Researcher: What surface does the binder cover, and on which protein?

Modeller: A stretch of helices, strands and loops on a bacterial tRNA synthetase RNA-binding protein. All structures and binding effects here are computed, not measured.

Researcher: The target sequence is MENNTETVRLDKWLWAARFFKTRSLATQAVNGGKVHANGNRCKAAHNVVVGDRLVIGIGPAEFHITVLALSRFRRPASEARLLYVETEESMKAREQQRELKRLSNAGFSGPAKKPGKRDRRKILSFTRKDEEE

The starting minibinder, where all swaps are made, is MSYAEQFLSIETWDEFQAFRFDVTDEIAARIRRRRGLPPSDDDDDDEADRAIRNRIAAEFDRRLLGWYFNPGAFDEQELARFIERYLRRQ

Predicted starting complex, target first:
Amino acid sequence: MENNTETVRLDKWLWAARFFKTRSLATQAVNGGKVHANGNRCKAAHNVVVGDRLVIGIGPAEFHITVLALSRFRRPASEARLLYVETEESMKAREQQRELKRLSNAGFSGPAKKPGKRDRRKILSFTRKDEEE
Amino acid sequence: MSYAEQFLSIETWDEFQAFRFDVTDEIAARIRRRRGLPPSDDDDDDEADRAIRNRIAAEFDRRLLGWYFNPGAFDEQELARFIERYLRRQ
Repeated sequence: MENNTETVRLDKWLWAARFFKTRSLATQAVNGGKVHANGNRCKAAHNVVVGDRLVIGIGPAEFHITVLALSRFRRPASEARLLYVETEESMKAREQQRELKRLSNAGFSGPAKKPGKRDRRKILSFTRKDEEE
Repeated sequence: MSYAEQFLSIETWDEFQAFRFDVTDEIAARIRRRRGLPPSDDDDDDEADRAIRNRIAAEFDRRLLGWYFNPGAFDEQELARFIERYLRRQ
């Protein structure tokens, strides 16, 4: 099962693997330096091969994955997840980043932006890093 | 359930990705119906559909990703404004 002659561009593969909603957005991310293949910045036209190690930047997150299969078609998420494997460290780092932000917001009534409490009194302390609790 | 309620229930990246893409699909479908365009059946070929989805995703991705990684900054009114911009109330 070798299909290297039916090359798949990096931008199309990223779209097929559901890292980006559209191929155009995947192209923009690659051209903007958000995607590296095997340690190097690459072009959107880079031909993906099984075994490629990709680092994909989406917002503040990085996804460290290894390509397991190629596809030219965007399939449901459960099938798209079969195209790659993400490192455990990558997944944990993303979850830890989110949890750290939740803790730093603990004294801030974010959802209470609609009415209610005096959120101004917390604004000045929002950026500090020490935990009073 | 509203989009705001769905967003606030998100716990995992997979749930966030599903929400992120579902919102984009819904908005794009409504725009196509309003413009009299047929529903999109293809994955990557209709230039009008791609333009619609690219604009929606570009404007939403930064906001949604920022809120996913900083849920305390979530602004329900801002989410509603983004959605209405593309759906246009009367």

Would it bind better or worse after swapping phenylalanine 69 to leucine, in helix 3?

Modeller: Worse, the prediction suggests. Neither version docks convincingly, so contacts cannot say why.

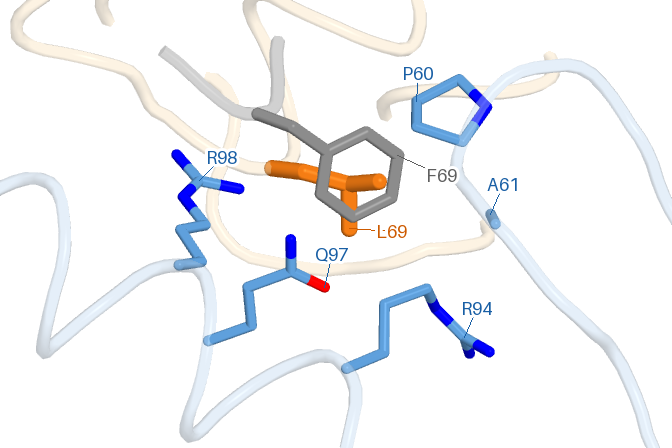
Phenylalanine 69 to leucine near target Pro60 and Ala61, with the old side chain gray, the new orange and the target blue. Here and below, any dashes link polar atoms that lie close in one sampled model; the text goes by what most predictions agree on, which may be fewer bonds.

Researcher: Might glycine 72 to isoleucine, in a loop, be expected to bind more poorly?

Modeller: Yes, poorer binding is expected. The placement is again uncertain, leaving the cause open.

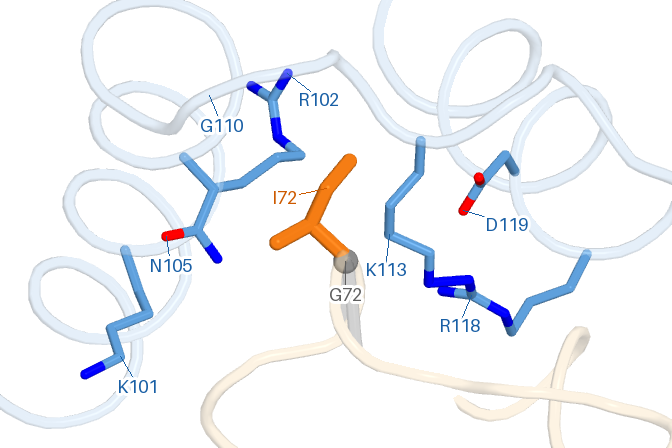
Glycine 72 to isoleucine near target Lys101, Arg102 and Asn105.

Researcher: Is a variant with aspartate 14 to glutamate in helix 2 and arginine 53 to glutamate in helix 3 tighter or looser than the start?

Modeller: Far tighter, as modelled, and it becomes the current lead. A definite pose emerges, with Glu14 grazing target Arg81 and Glu53 against target Thr22. Extra negative charge plausibly suits this basic surface, though the swaps share the credit.

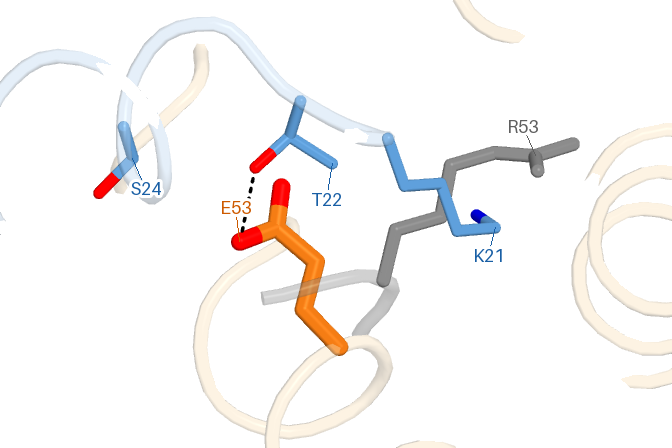
Arginine 53 to glutamate near target Lys21, Thr22 and Ser24.

Researcher: Take phenylalanine 21 to leucine, aspartate 42 to serine, asparagine 70 to leucine and glutamine 77 to methionine. Phe21 rests on target Arg18, Phe20 and Lys21, Asp42 on target Trp15, and Asn70 hydrogen-bonds to target Lys101; Gln77 has no regular partner. Does the variant retain, exceed or fall short of the current lead's binding?

Modeller: It falls far short in the prediction and loses its defined pose. Three contacting residues change together, so none can be singled out.

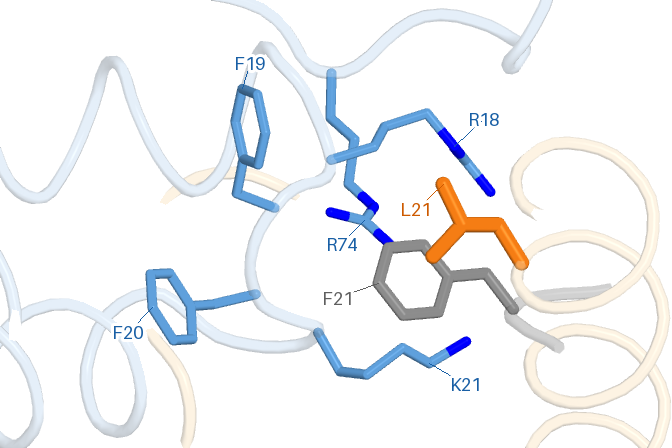
Phenylalanine 21 to leucine near target Arg18, Phe20 and Lys21.

Researcher: Should we expect improvement from arginine 20 to lysine, arginine 50 to glutamate, glutamate 53 to arginine and alanine 73 to arginine? Arg20 has no lasting contact, Arg50 brushes target Ser24, and Glu53 and Ala73 meet target Thr22 and Asn105 respectively.

Modeller: No, expect a steep decline, with no reliable docking. The arginines at 53 and 73 may be repelled, but that is inference from a mixed variant.

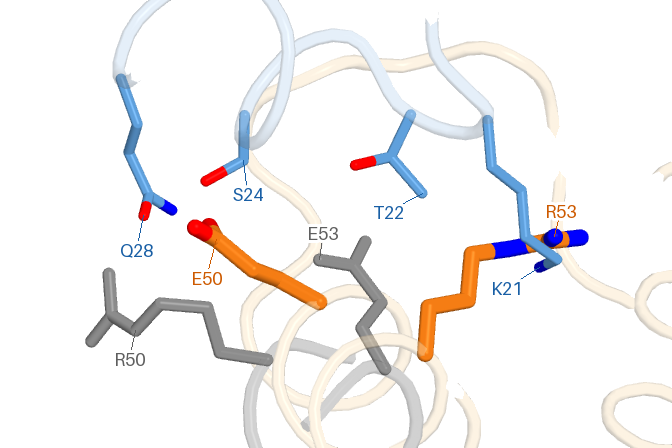
Glutamate 53 to arginine and arginine 50 to glutamate, overlaid on the earlier pose near target Thr22 and Ser24.

Researcher: Glu14 only grazes target Arg81. Better or worse after glutamate 14 to methionine?

Modeller: Much worse, by prediction, and the pose becomes uncertain. An acid near that arginine probably matters more than the light contact suggests.

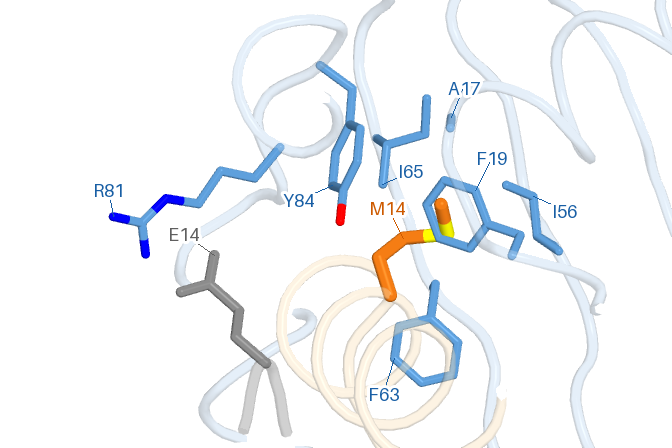
Glutamate 14 to methionine, overlaid on the earlier pose near target Arg81.

Researcher: Might alanine 73 to leucine, in the loop against target Asn105, weaken binding?

Modeller: No, predicted binding is similar, and the current lead stays. Leu73 still meets Asn105, while the pose shifts and binder Gln17 loses its hydrogen bond to target Arg18's backbone. The extra bulk seems to buy nothing.

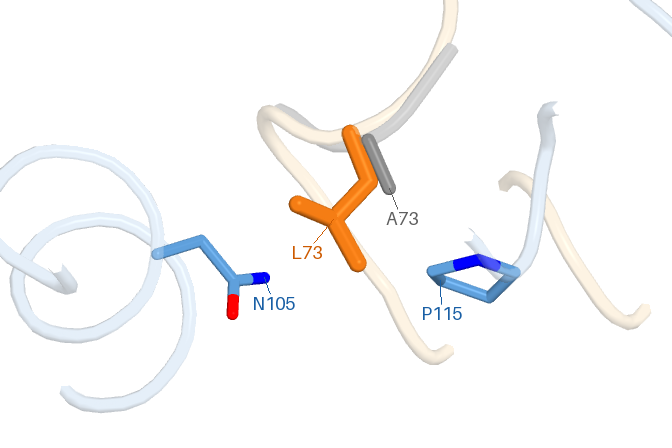
Alanine 73 to leucine near target Asn105 and Pro115.

Researcher: Trp13, in helix 2, lies against target Ile58, Phe63 and Arg94. Is tryptophan 13 to glutamate tighter or looser?

Modeller: Far looser, as computed, with no dependable pose. The ring probably covers a hydrophobic patch where a carboxylate is a poor substitute, even on a basic target.

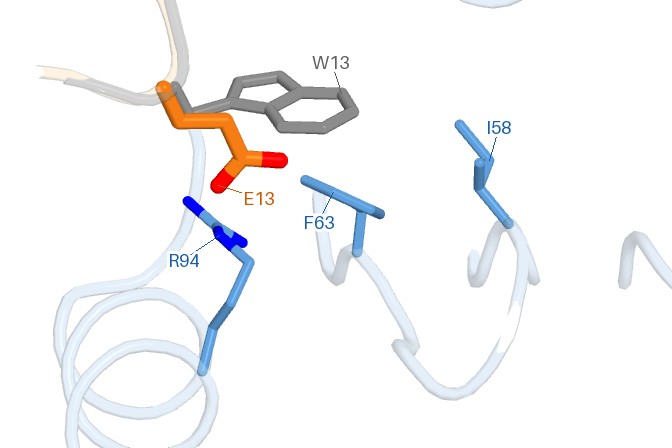
Tryptophan 13 to glutamate, overlaid on the earlier pose near target Ile58, Phe63 and Arg94.

Researcher: Consider glutamine 17 to methionine, glutamate 53 to methionine, phenylalanine 69 to tryptophan and alanine 73 to glutamate. In order, the originals touch target Arg18's backbone, Thr22, Pro60 with Ala61, and Asn105. Does binding hold, rise or fall short?

Modeller: It is predicted to fall short. Met17 finds target Ile58, Met53 skims target Lys21 and Thr22, Trp69 keeps only Pro60, and Glu73 has no stable partner. In the shifted pose, binder Glu14 gains a salt bridge to target Arg94, but binder Trp13 leaves Ile58, perhaps the costlier change.

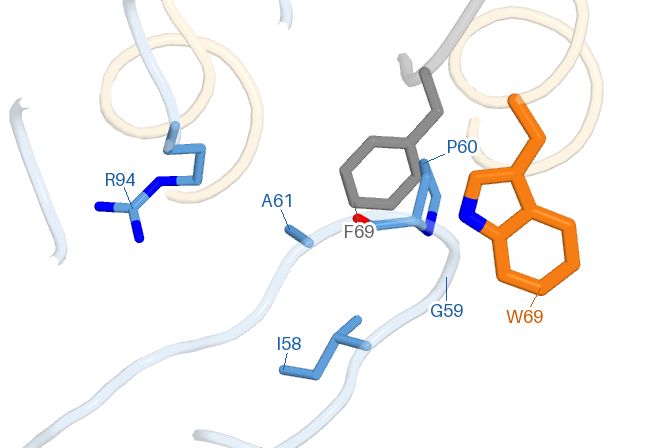
Phenylalanine 69 to tryptophan near target Pro60, Ala61 and Arg94.

Researcher: Should alanine 28 to proline with glutamate 53 to phenylalanine help? Ala28 brushes target Lys21, and Glu53 meets target Thr22.

Modeller: No, expect a large decline. Neither new residue holds a contact, and the binder moves, its Phe69 reaching target Arg94 as its Trp13 leaves Ile58. Proline may distort helix 2, and an acid is lost too.

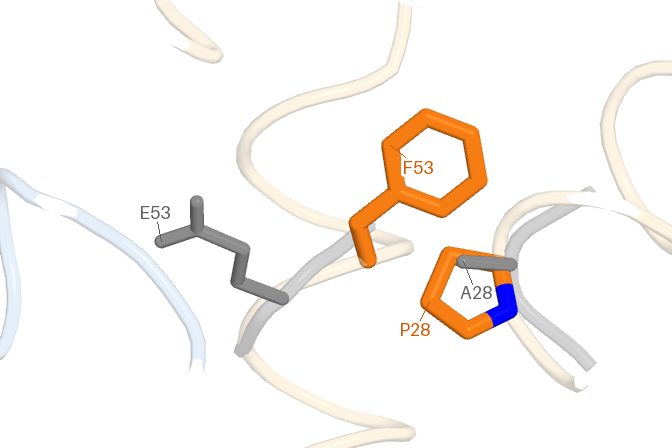
Glutamate 53 to phenylalanine and alanine 28 to proline, with no target residue close enough to draw.

Researcher: Better or worse after arginine 20 to valine, aspartate 25 to leucine, glutamate 53 to histidine and proline 71 to arginine? Besides Glu53's contact, Asp25 forms a salt bridge with target Lys21, and Pro71 nestles against target Arg98, Lys101 and Arg102, its backbone bonding to Asn105. Arg20 is unengaged.

Modeller: Much worse in the model, with no settled placement. Removing two acids and putting arginine among positive charges could each contribute.

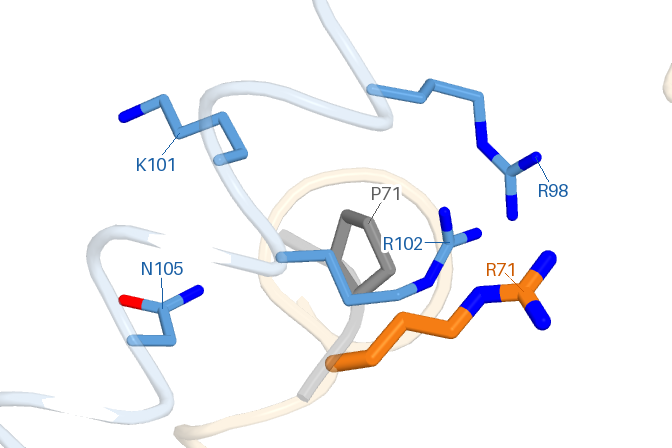
Proline 71 to arginine, overlaid on the earlier pose near target Arg98, Lys101 and Arg102.

Researcher: Thr24 leans on target Lys21, and Phe69 on target Pro60 and Ala61. Might threonine 24 to glutamine with phenylalanine 69 to aspartate bind more poorly?

Modeller: Yes, far poorer binding is expected, and docking becomes unreliable. Aspartate probably cannot replace the ring's nonpolar packing, though Gln24 may share the blame.

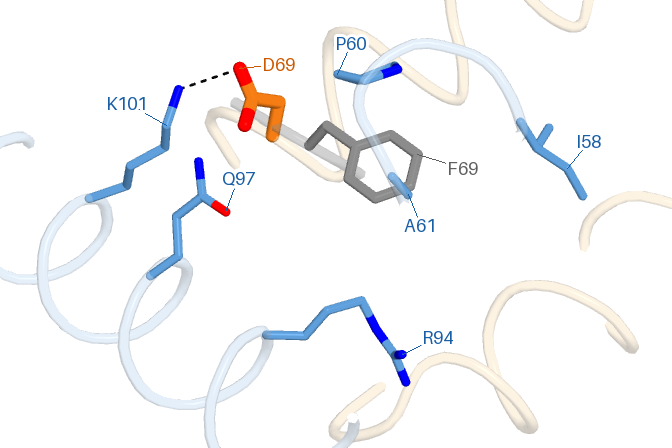
Phenylalanine 69 to aspartate near target Pro60, Ala61 and Arg94.

Researcher: Is glutamate 53 to arginine alone, beside target Thr22, tighter or looser?

Modeller: Far looser, the prediction says. Arg53 lies against target Lys21 and Thr22, and the binder shifts. It gains contacts with target Ile58, Arg94 and Arg98, but its Pro71 loses Lys101, Arg102 and Asn105. This isolates position 53, where repulsion from Lys21 is a likely explanation.

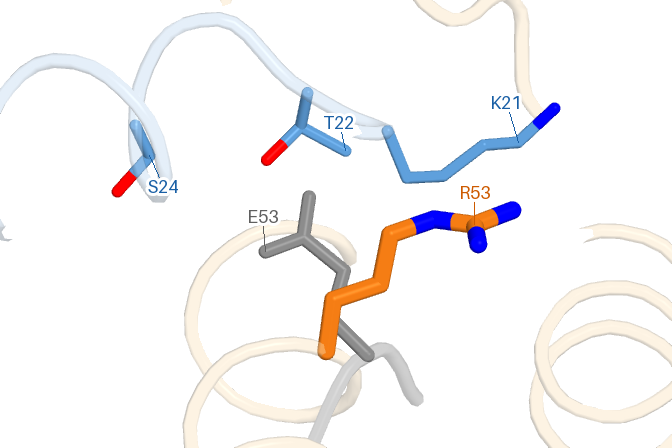
Glutamate 53 to arginine near target Lys21, Thr22 and Ser24.

Researcher: Ala18, in helix 2, just reaches target Ala77. Does alanine 18 to aspartate retain, exceed or fall short of the current lead's binding?

Modeller: It exceeds it in the prediction and takes over. Asp18 still only grazes Ala77, but the pose shifts. Binder Asp42 forms a salt bridge with target Arg74, binder Glu47 meets target Ser24, and binder Asn54 hydrogen-bonds to target Thr22. Binder Glu53 loses Thr22, and Pro71 loses target Lys101 and Asn105. Overall charge attraction may explain the gain.

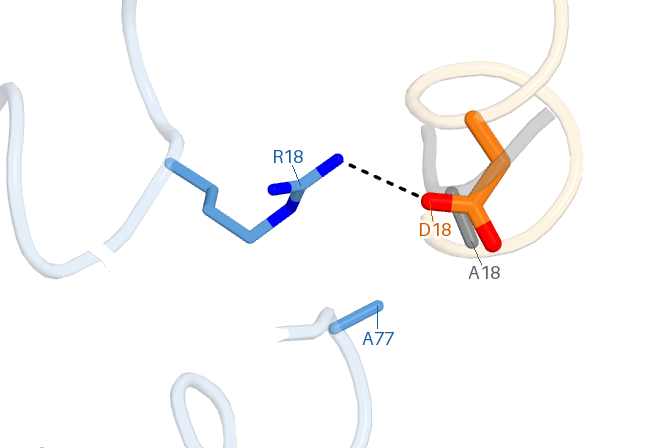
Alanine 18 to aspartate near target Arg18 and Ala77.

Researcher: Val23, also in helix 2, has no persistent target contact. Should valine 23 to leucine improve things?

Modeller: Yes, improvement is expected, making this the current lead. Contacts don't explain it: Leu23 has no target partner either, and binder Pro71 loses target Arg102. Leucine's greater preference for helices might help.

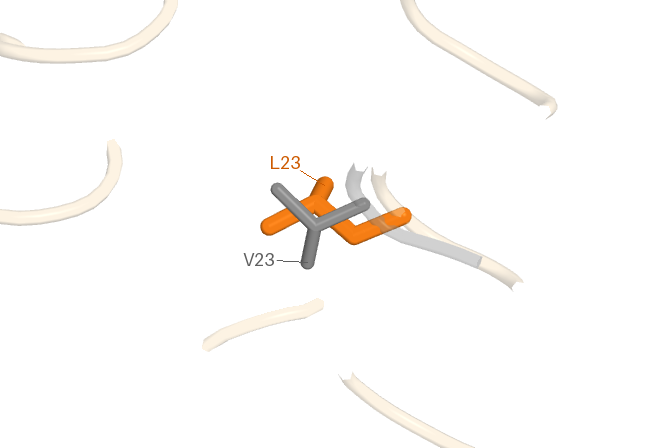
Valine 23 to leucine, with no target residue close enough to draw.

Researcher: Better or worse after serine 9 to glutamate, arginine 50 to glutamate, alanine 73 to glutamate and glutamine 77 to arginine? Only Arg50 now has a regular partner, target Thr22.

Modeller: Better, as predicted, and all four are kept. Glu50 packs against target Thr22 and Arg23, hydrogen-bonding to Ser24 and the backbones of Arg23 and Ser24. Glu73 brushes target Asn105; Glu9 and Arg77 stay unengaged. As the pose shifts, binder Asn54 bonds to Ser24 and binder Asn70 and Pro71 regain target Lys101, while binder Asp42 loses its salt bridges and Asp45 leaves target Trp15. Glu50 plausibly helps by accepting those hydrogen bonds, but it is never tested alone and also appears in an earlier losing variant.

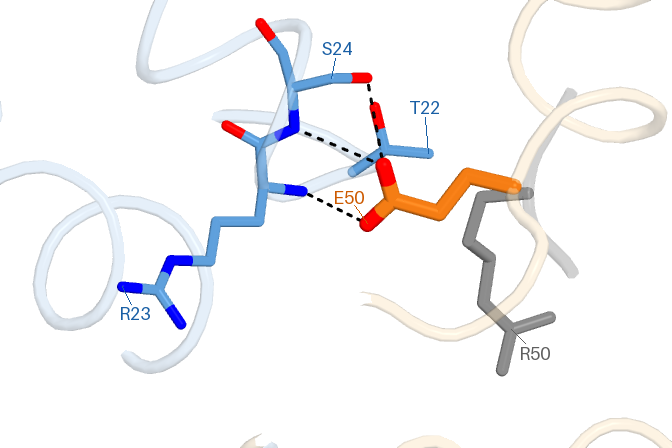
Arginine 50 to glutamate near target Thr22, Arg23 and Ser24.

Researcher: Which design is best overall?

Modeller: That last variant, predicted to bind far better than the start, with a well-defined interface: MSYAEQFLEIETWEEFQDFRFDLTDEIAARIRRRRGLPPSDDDDDDEADEAIENRIAAEFDRRLLGWYFNPGEFDERELARFIERYLRRQ

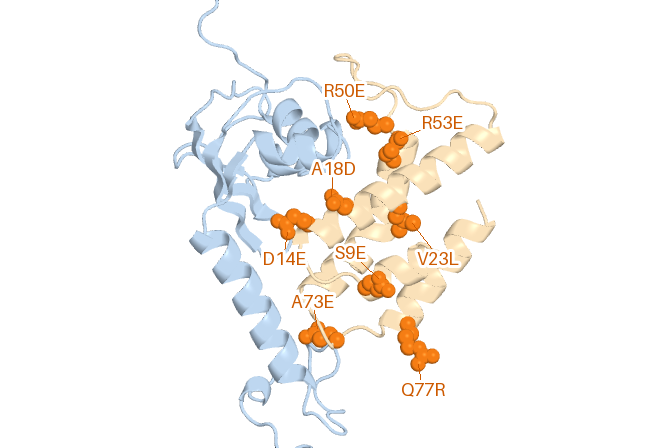
The final complex, with the target pale blue, the binder pale orange and changed side chains as orange spheres.

Researcher: What does this target want from a binder?

Modeller: The predictions favor nonpolar anchors surrounded by acids. The binder's Trp13 covers target Ile58, Phe63 and Arg94, with Leu65 also on Ile58. Its Phe21 rests on target Arg18, Phe20 and Lys21, and its Phe69 on target Pro60, Ala61 and Arg94.

Among the binder's acids, Glu14 and Asp18 face target Arg81, while Asp25 and Glu53 face target Lys21. Its Glu50 and Asn54 supply hydrogen bonds along target Thr22 to Ser24, and its Tyr68, Asn70 and Pro71 hold the target helix from Arg98 to Asn105.

The predictions disfavor arginine at binder position 53, methionine at 14 and an acid in place of Trp13. Less certainly, they argue against replacing Phe21, Phe69 or Pro71. Negative charge appears most useful near the target's basic residues, with the aromatic anchors left intact.